# Substitutions in a helical minibinder for a tRNA methyltransferase

The surface this binder covers is mostly helical, with a stretch of nonpolar side chains bordered by charged residues and loops. It belongs to tRNA(Phe) 7-((3-amino-3-carboxypropyl)-4-demethylwyosine(37)-N(4))-methyltransferase from Thermoproteaceae.

Target sequence: MGVVDRRVFEARKRAFVERLEREALQERVDGDILPLLRLLNRHPHIYTTSSCSGRIMVAEAVRPSYSKGRGFRPVAKWHYPIDSDIVKEVLEGVDNAWLMVRGAILHISAADAKTAYRLVELGRETGHKHSGIIAMNKGGIFVEILGEERLDIPLKSRGRVLTDVEVAVEAANKTLILAKLRLFWLAARIEAELFGVEAPTSEEIRGAIRRFLSCL

Starting binder, 90 residues: DEEELEELFEEVLEKFKKVLEKLKEKIKKNKNFKEMFTFFRALKKDLVKFYADIVDADGDEKEEAEKEFRPIIYILNFIIRYFFKVLEEQ

Folding the sequences together gives this model.
Amino acid sequence: MGVVDRRVFEARKRAFVERLEREALQERVDGDILPLLRLLNRHPHIYTTSSCSGRIMVAEAVRPSYSKGRGFRPVAKWHYPIDSDIVKEVLEGVDNAWLMVRGAILHISAADAKTAYRLVELGRETGHKHSGIIAMNKGGIFVEILGEERLDIPLKSRGRVLTDVEVAVEAANKTLILAKLRLFWLAARIEAELFGVEAPTSEEIRGAIRRFLSCL
Amino acid sequence: DEEELEELFEEVLEKFKKVLEKLKEKIKKNKNFKEMFTFFRALKKDLVKFYADIVDADGDEKEEAEKEFRPIIYILNFIIRYFFKVLEEQ
């Protein structure tokens, strides 16, 4: 399955790098993930296609599962830790609300199977356990690195606040910071593995991140 | 050893202060700098709490926390280094 055509790969890489820099100038790329995207694109056998930094969202929804055709409407999104007062203000405008956190998603193309497999391994070693190869064609072997951070807290139902909003927001902020630390842990591992920079072991970093976040 | 940890803490804390000052100057120019500022502010707050917990801890708990300090400093320095290049380019 040597499906990748190097000429096609290089043409797509040039196009996606140009798009990334254009979108960055337009402020359409999350600032906290942009350095990692640039790091990845420096590697001759890698280019990035799309990304999403982790975020906190308040959504108007009656049920956590909106697959049954119920309205789900994002009301506010934040890519950074927030004060609970901001969430309290948002809640005044809705009768049903959920506080949601999701981690980062990265889509990366590799020129060969060795590079693709290594990216998947680095994703999994840094807390992105659902990372994998999702497609292959002449333009590359496509890897998805997917953060596992997920928080869904019901905040309000039928006008009634269901939980301590301050506590819920603290949990959301910690979950988001965990996602960001894992993202930059991945970046450090990519730098070390692909460009020869020394890094602590995965076990040392995993334990340290857990303790760092438990210190309130 | 305790003096070594204090020196590492003060060094990284000073780097955070410098990055935050530079980001604060640039926030009105670019939305991305506001997001970076908020992120670095949160990290600095957590670093201060982590170090305070080491200082207050005893016995095995202190020893375990001290072992995890250097790996966290590594990650924080990595984050500072990469964002610092963006700040220099203005």

The binder meets the target through its second and third helices. Every structure and outcome here is a computed prediction, not a laboratory measurement. Each variant is compared with the parent sequence, the best design up to that point, and all substitutions are in the binder.

## K49S

Problem: Does K49S improve predicted binding?

Solution: No; it is neither better nor worse. In helix 2, K49 rests against target L216, whereas the short serine makes no lasting contact. That contact appears dispensable, and the parent stays.

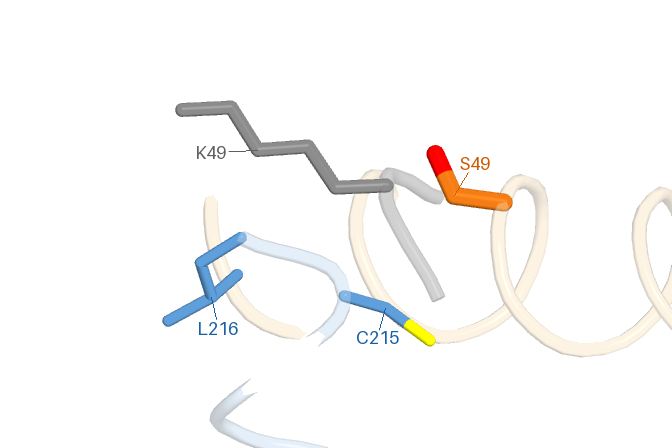
K49S beside target C215 and L216, with the old side chain gray, the new one orange and target residues blue. Throughout, dashed lines are the polar contacts of just the one model drawn; the text counts only contacts that most of the models share.

## L76K

Problem: Which direction does predicted binding move with L76K?

Solution: Sharply downward. L76 in helix 3 only grazes target F212, yet with lysine the binder finds no reliable placement. So slight a contact explains little; a charge may be costly beside this aromatic ring or within the binder's own packing.

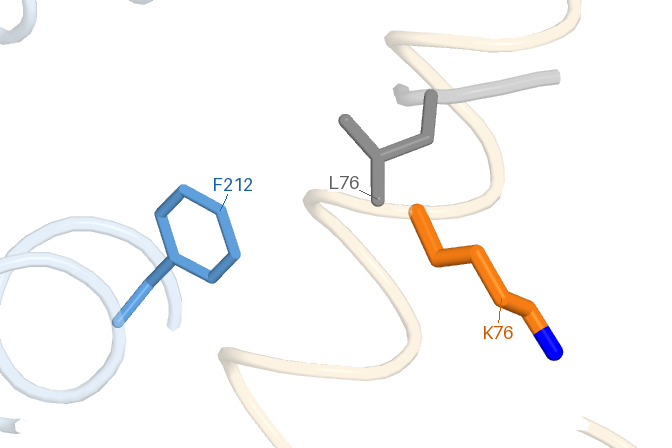
L76K laid onto the parent's pose, near target F212.

## Y74V

Problem: How is Y74V expected to compare with the parent?

Solution: It probably underperforms by a wide margin. Y74 in helix 3 lies against target A188, A199 and P200, while the valine variant has no dependable docking position. A small branched side chain likely cannot span this patch as the ring does.

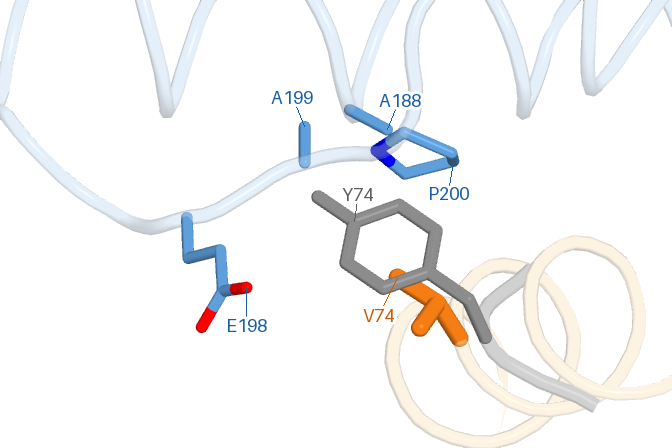
Y74V beside target A188, E198, A199 and P200.

## N32D/L47I/L76Q

Problem: Is N32D/L47I/L76Q a predicted improvement?

Solution: No, a large regression. Binder N32 just brushes target E27, and L47 and L76 brush target F212; the variant's placement is uncertain. Aspartate could repel E27, and position 76 again turns polar, but the effects cannot be separated.

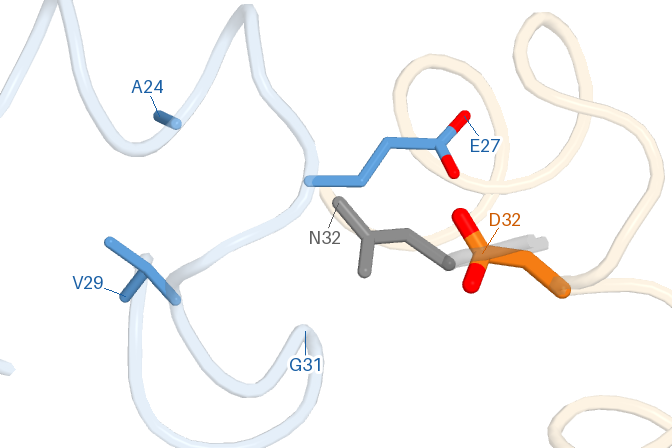
N32D laid onto the parent's pose, near target A24, E27, V29 and G31.

## F39P/F83L

Problem: Which way does modelled binding move with F39P/F83L?

Solution: Far downward. Binder F39 contacts target K180 and F184, and F83 contacts target D32 and F184. With both rings gone, no convincing complex emerges. Proline may also distort helix 2, though neither substitution is tested alone.

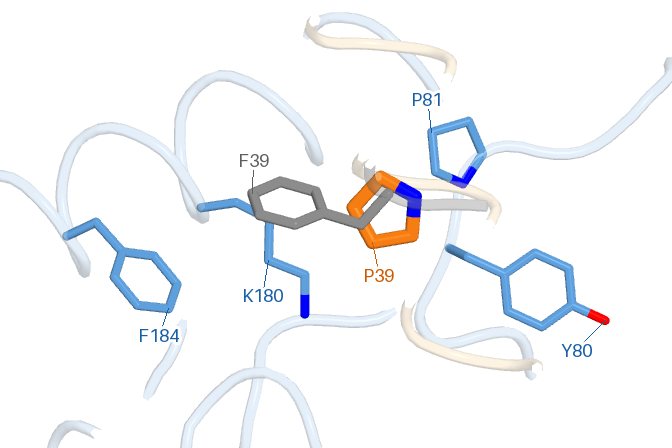
F39P laid onto the parent's pose, near target Y80, P81, K180 and F184.

## E61N/Y74T/R81L

Problem: How does E61N/Y74T/R81L fare against the parent in the prediction?

Solution: It probably falls far short. In the parent, E61 skims target R211, Y74 covers target A188, A199 and P200, and R81 forms a salt bridge with target E191. The variant cannot be docked with confidence. Losing the ring at 74 might suffice, given Y74V, but the lost charges may contribute.

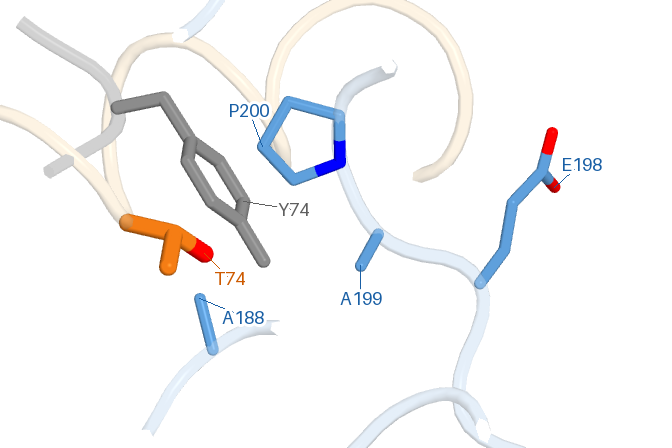
Y74T beside target A188, E198, A199 and P200.

## E68D

Problem: Does E68D improve predicted binding?

Solution: Yes, an improvement. The shorter acid in helix 3 keeps the salt bridge to target R211 and the contact with A208, but leaves G207. Binder K49 also gains a contact with target C215. Aspartate may hold the charge pair with less flexibility than glutamate. E68D enters the parent sequence.

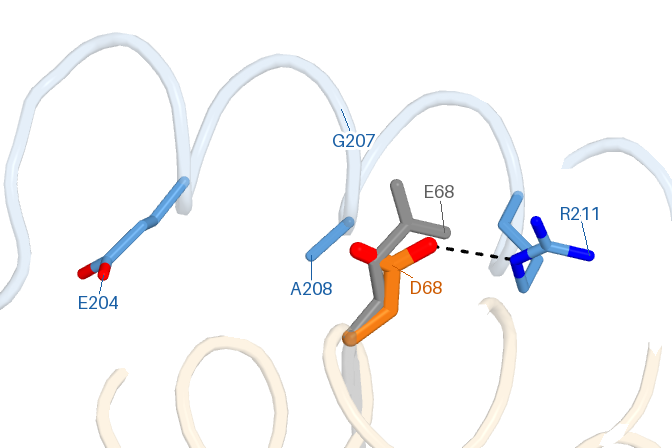
E68D beside target E204, G207, A208 and R211.

## I75M/I79W

Problem: Where does predicted binding go with I75M/I79W?

Solution: Steeply downward. In helix 3, methionine 75 keeps target W185 but trades I205 for I209, and tryptophan 79 adds target D32 to its F184 contact. Binder F78 loses target F184, F83 loses D32 and K49 loses C215. The longer side chains may disturb a close fit, and a new salt bridge from binder E61 to target R211 does not compensate.

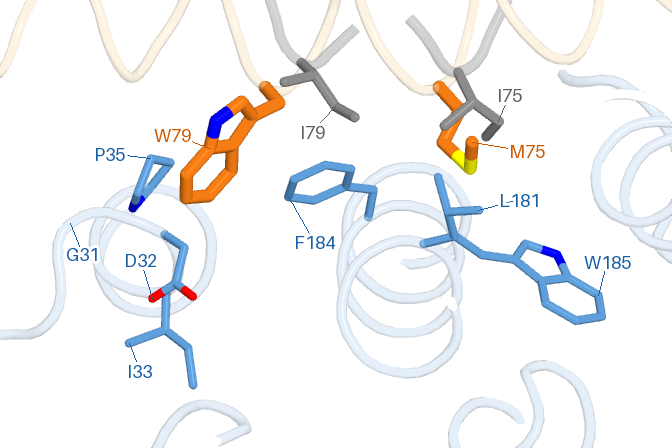
I75M/I79W near target D32, P35, L181, F184 and W185.

## D46V

Problem: How is D46V expected to compare with the parent?

Solution: It probably outperforms it. D46 in helix 2 puts a charge against nonpolar target F212 and L216. Valine keeps both contacts and adds C215, likely sparing the cost of stripping water from a carboxylate. D46V is carried forward.

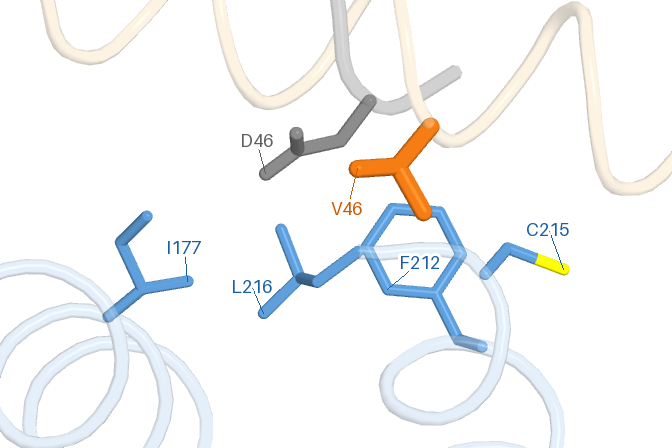
D46V beside target I177, F212, C215 and L216.

## F39L/I72M

Problem: Is F39L/I72M a predicted improvement?

Solution: Yes. In this parent, binder F39 touches target Y80, P81, I177, K180 and F184, and leucine retains only F184. Methionine 72 keeps isoleucine's partners, target A208, I209 and F212, while binder M36 picks up target G31. The contacts do not explain the gain or show which substitution supplies it. Both are kept.

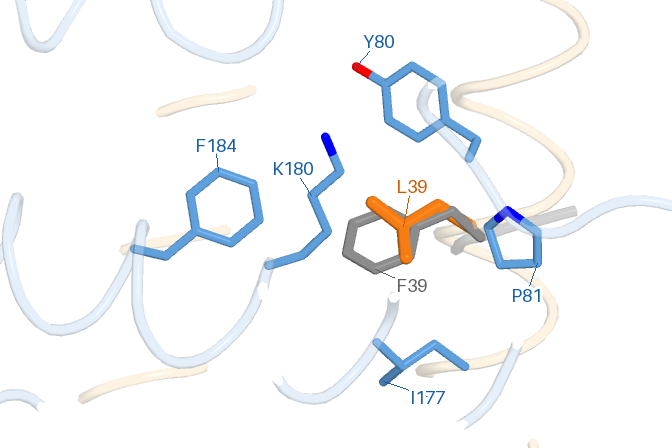
F39L near target Y80, P81, I177, K180 and F184.

## F50M/V55M

Problem: Which direction does computed binding move with F50M/V55M?

Solution: Nowhere; it stays about flat. Methionine 50 meets target R211, F212 and C215 just as phenylalanine does, and position 55 stays clear of the target. An aromatic ring seems optional at 50. The parent is unchanged.

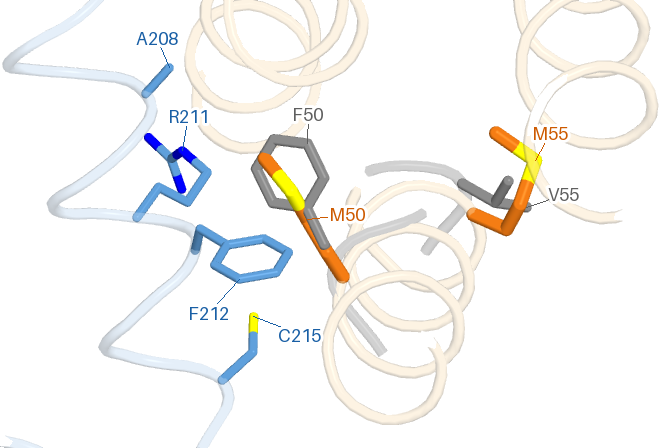
F50M/V55M, shown with target A208, R211, F212 and C215.

## Y82Q

Problem: How does Y82Q compare with the parent in the prediction?

Solution: It probably matches it. Y82 in helix 3 hydrogen-bonds to the backbone of target D32 and touches P35 and F184. Glutamine keeps only P35, suggesting that the other interactions add little. The parent retains tyrosine.

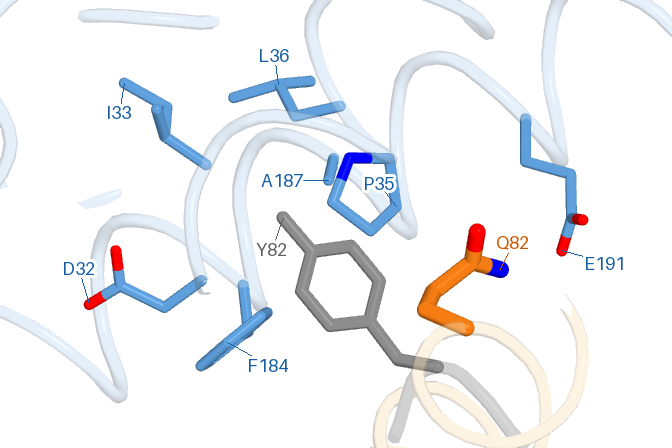
Y82Q near target D32, P35, F184 and E191.

## E35L/L39Y/F50I

Problem: Does E35L/L39Y/F50I improve predicted binding?

Solution: No, a large regression. Binder position 35 still meets target Y80, and 50 still meets R211, F212 and C215. Tyrosine 39 reaches beyond target F184 to Y80, P81, I177 and K180, while binder M36 loses target G31 and M72 loses I209. The bulkier ring may shift the binder, but any of the three could be responsible.

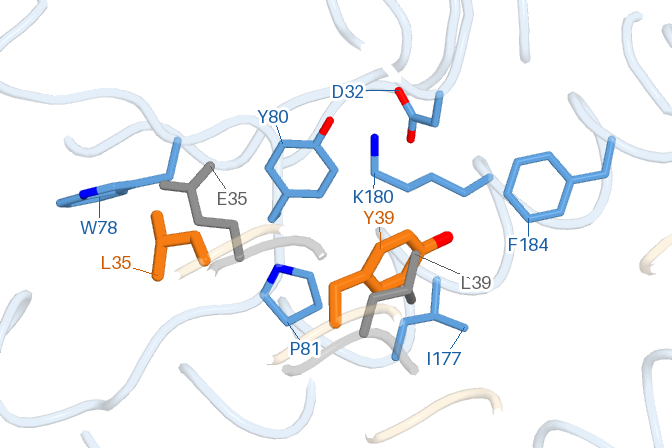
L39Y and E35L near target Y80, P81, I177, K180 and F184.

## L39E/D53Y/Y82V

Problem: Which way does modelled binding move with L39E/D53Y/Y82V?

Solution: It stays roughly level. Glutamate 39 leaves target F184 for K180 and the like-charged D32. Tyrosine 53 firms up a faint contact with target C215, and valine 82 keeps only P35. Binder E64 gains a salt bridge to target R211, while L43 loses F212 and V46 loses C215. Gains and losses may cancel, and the parent stays.

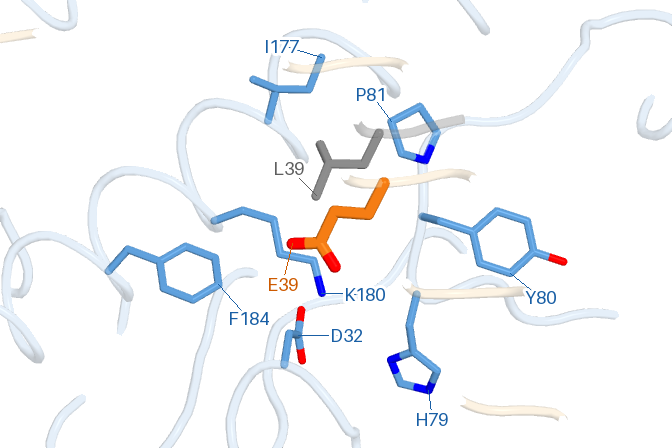
L39E near target D32, Y80, K180 and F184.

## T38I/Y82Q/Q90F

Problem: How is T38I/Y82Q/Q90F expected to compare with the parent?

Solution: It probably outperforms it. In helix 2, isoleucine 38 contacts target Y80 where threonine met P81. Glutamine 82 again gives up target D32 and F184 and keeps P35, but now hydrogen-bonds to E191. At the binder's tip, phenylalanine 90 grazes target L25, where glutamine had no stable contact. Binder M72 gains target L181, and F83 loses F184. Since Y82Q alone is neutral, the gain likely involves another substitution or the combination. All three are kept.

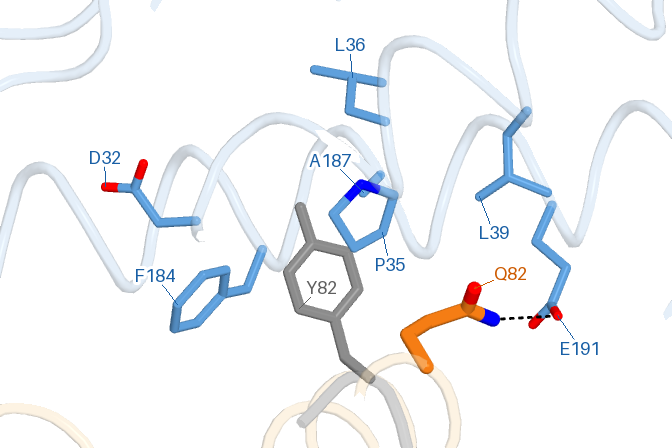
Y82Q near target D32, P35, F184 and E191.

## The resulting design

The best design carries T38I/F39L/D46V/E68D/I72M/Y82Q/Q90F. It is predicted to bind far better than the starting binder, with a confidently modelled interface.

Final sequence: DEEELEELFEEVLEKFKKVLEKLKEKIKKNKNFKEMFILFRALKKVLVKFYADIVDADGDEKEEAEKDFRPMIYILNFIIRQFFKVLEEF

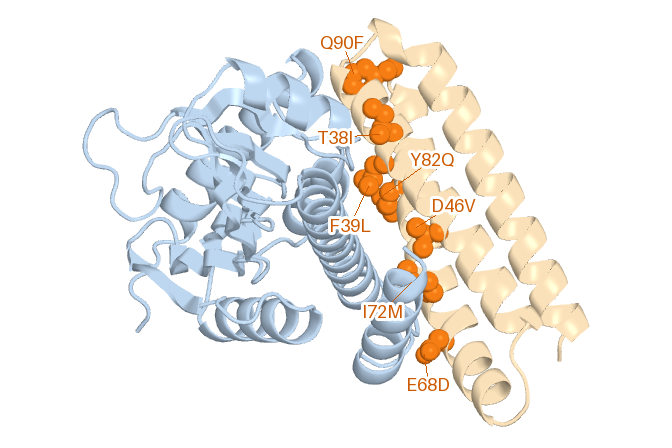
The final complex, with the target pale blue, the binder pale orange and side chains that differ from the start as orange spheres.

## What this target wants

The predictions favor a closely fitted nonpolar center. On binder helix 3, that means a ring at 74 over target A188, A199 and P200, isoleucines at 75 and 79 against target W185 and F184, and leucine at 76, with M72 and F78 also lining the interface. On helix 2, they favor valine at 46 and accept phenylalanine or methionine at 50, both facing target F212 and C215.

At the edges, they favor aspartate at binder 68 paired with target R211, and the best design retains R81 opposite target E191. Binder positions 49 and 82 tolerate change.

They disfavor a small side chain at 74, a charged or polar one at 76, and enlarging 75 and 79 together. Proline and tyrosine at 39 also warrant caution, though both appear only alongside other substitutions. Touching more target residues does not by itself improve predicted binding.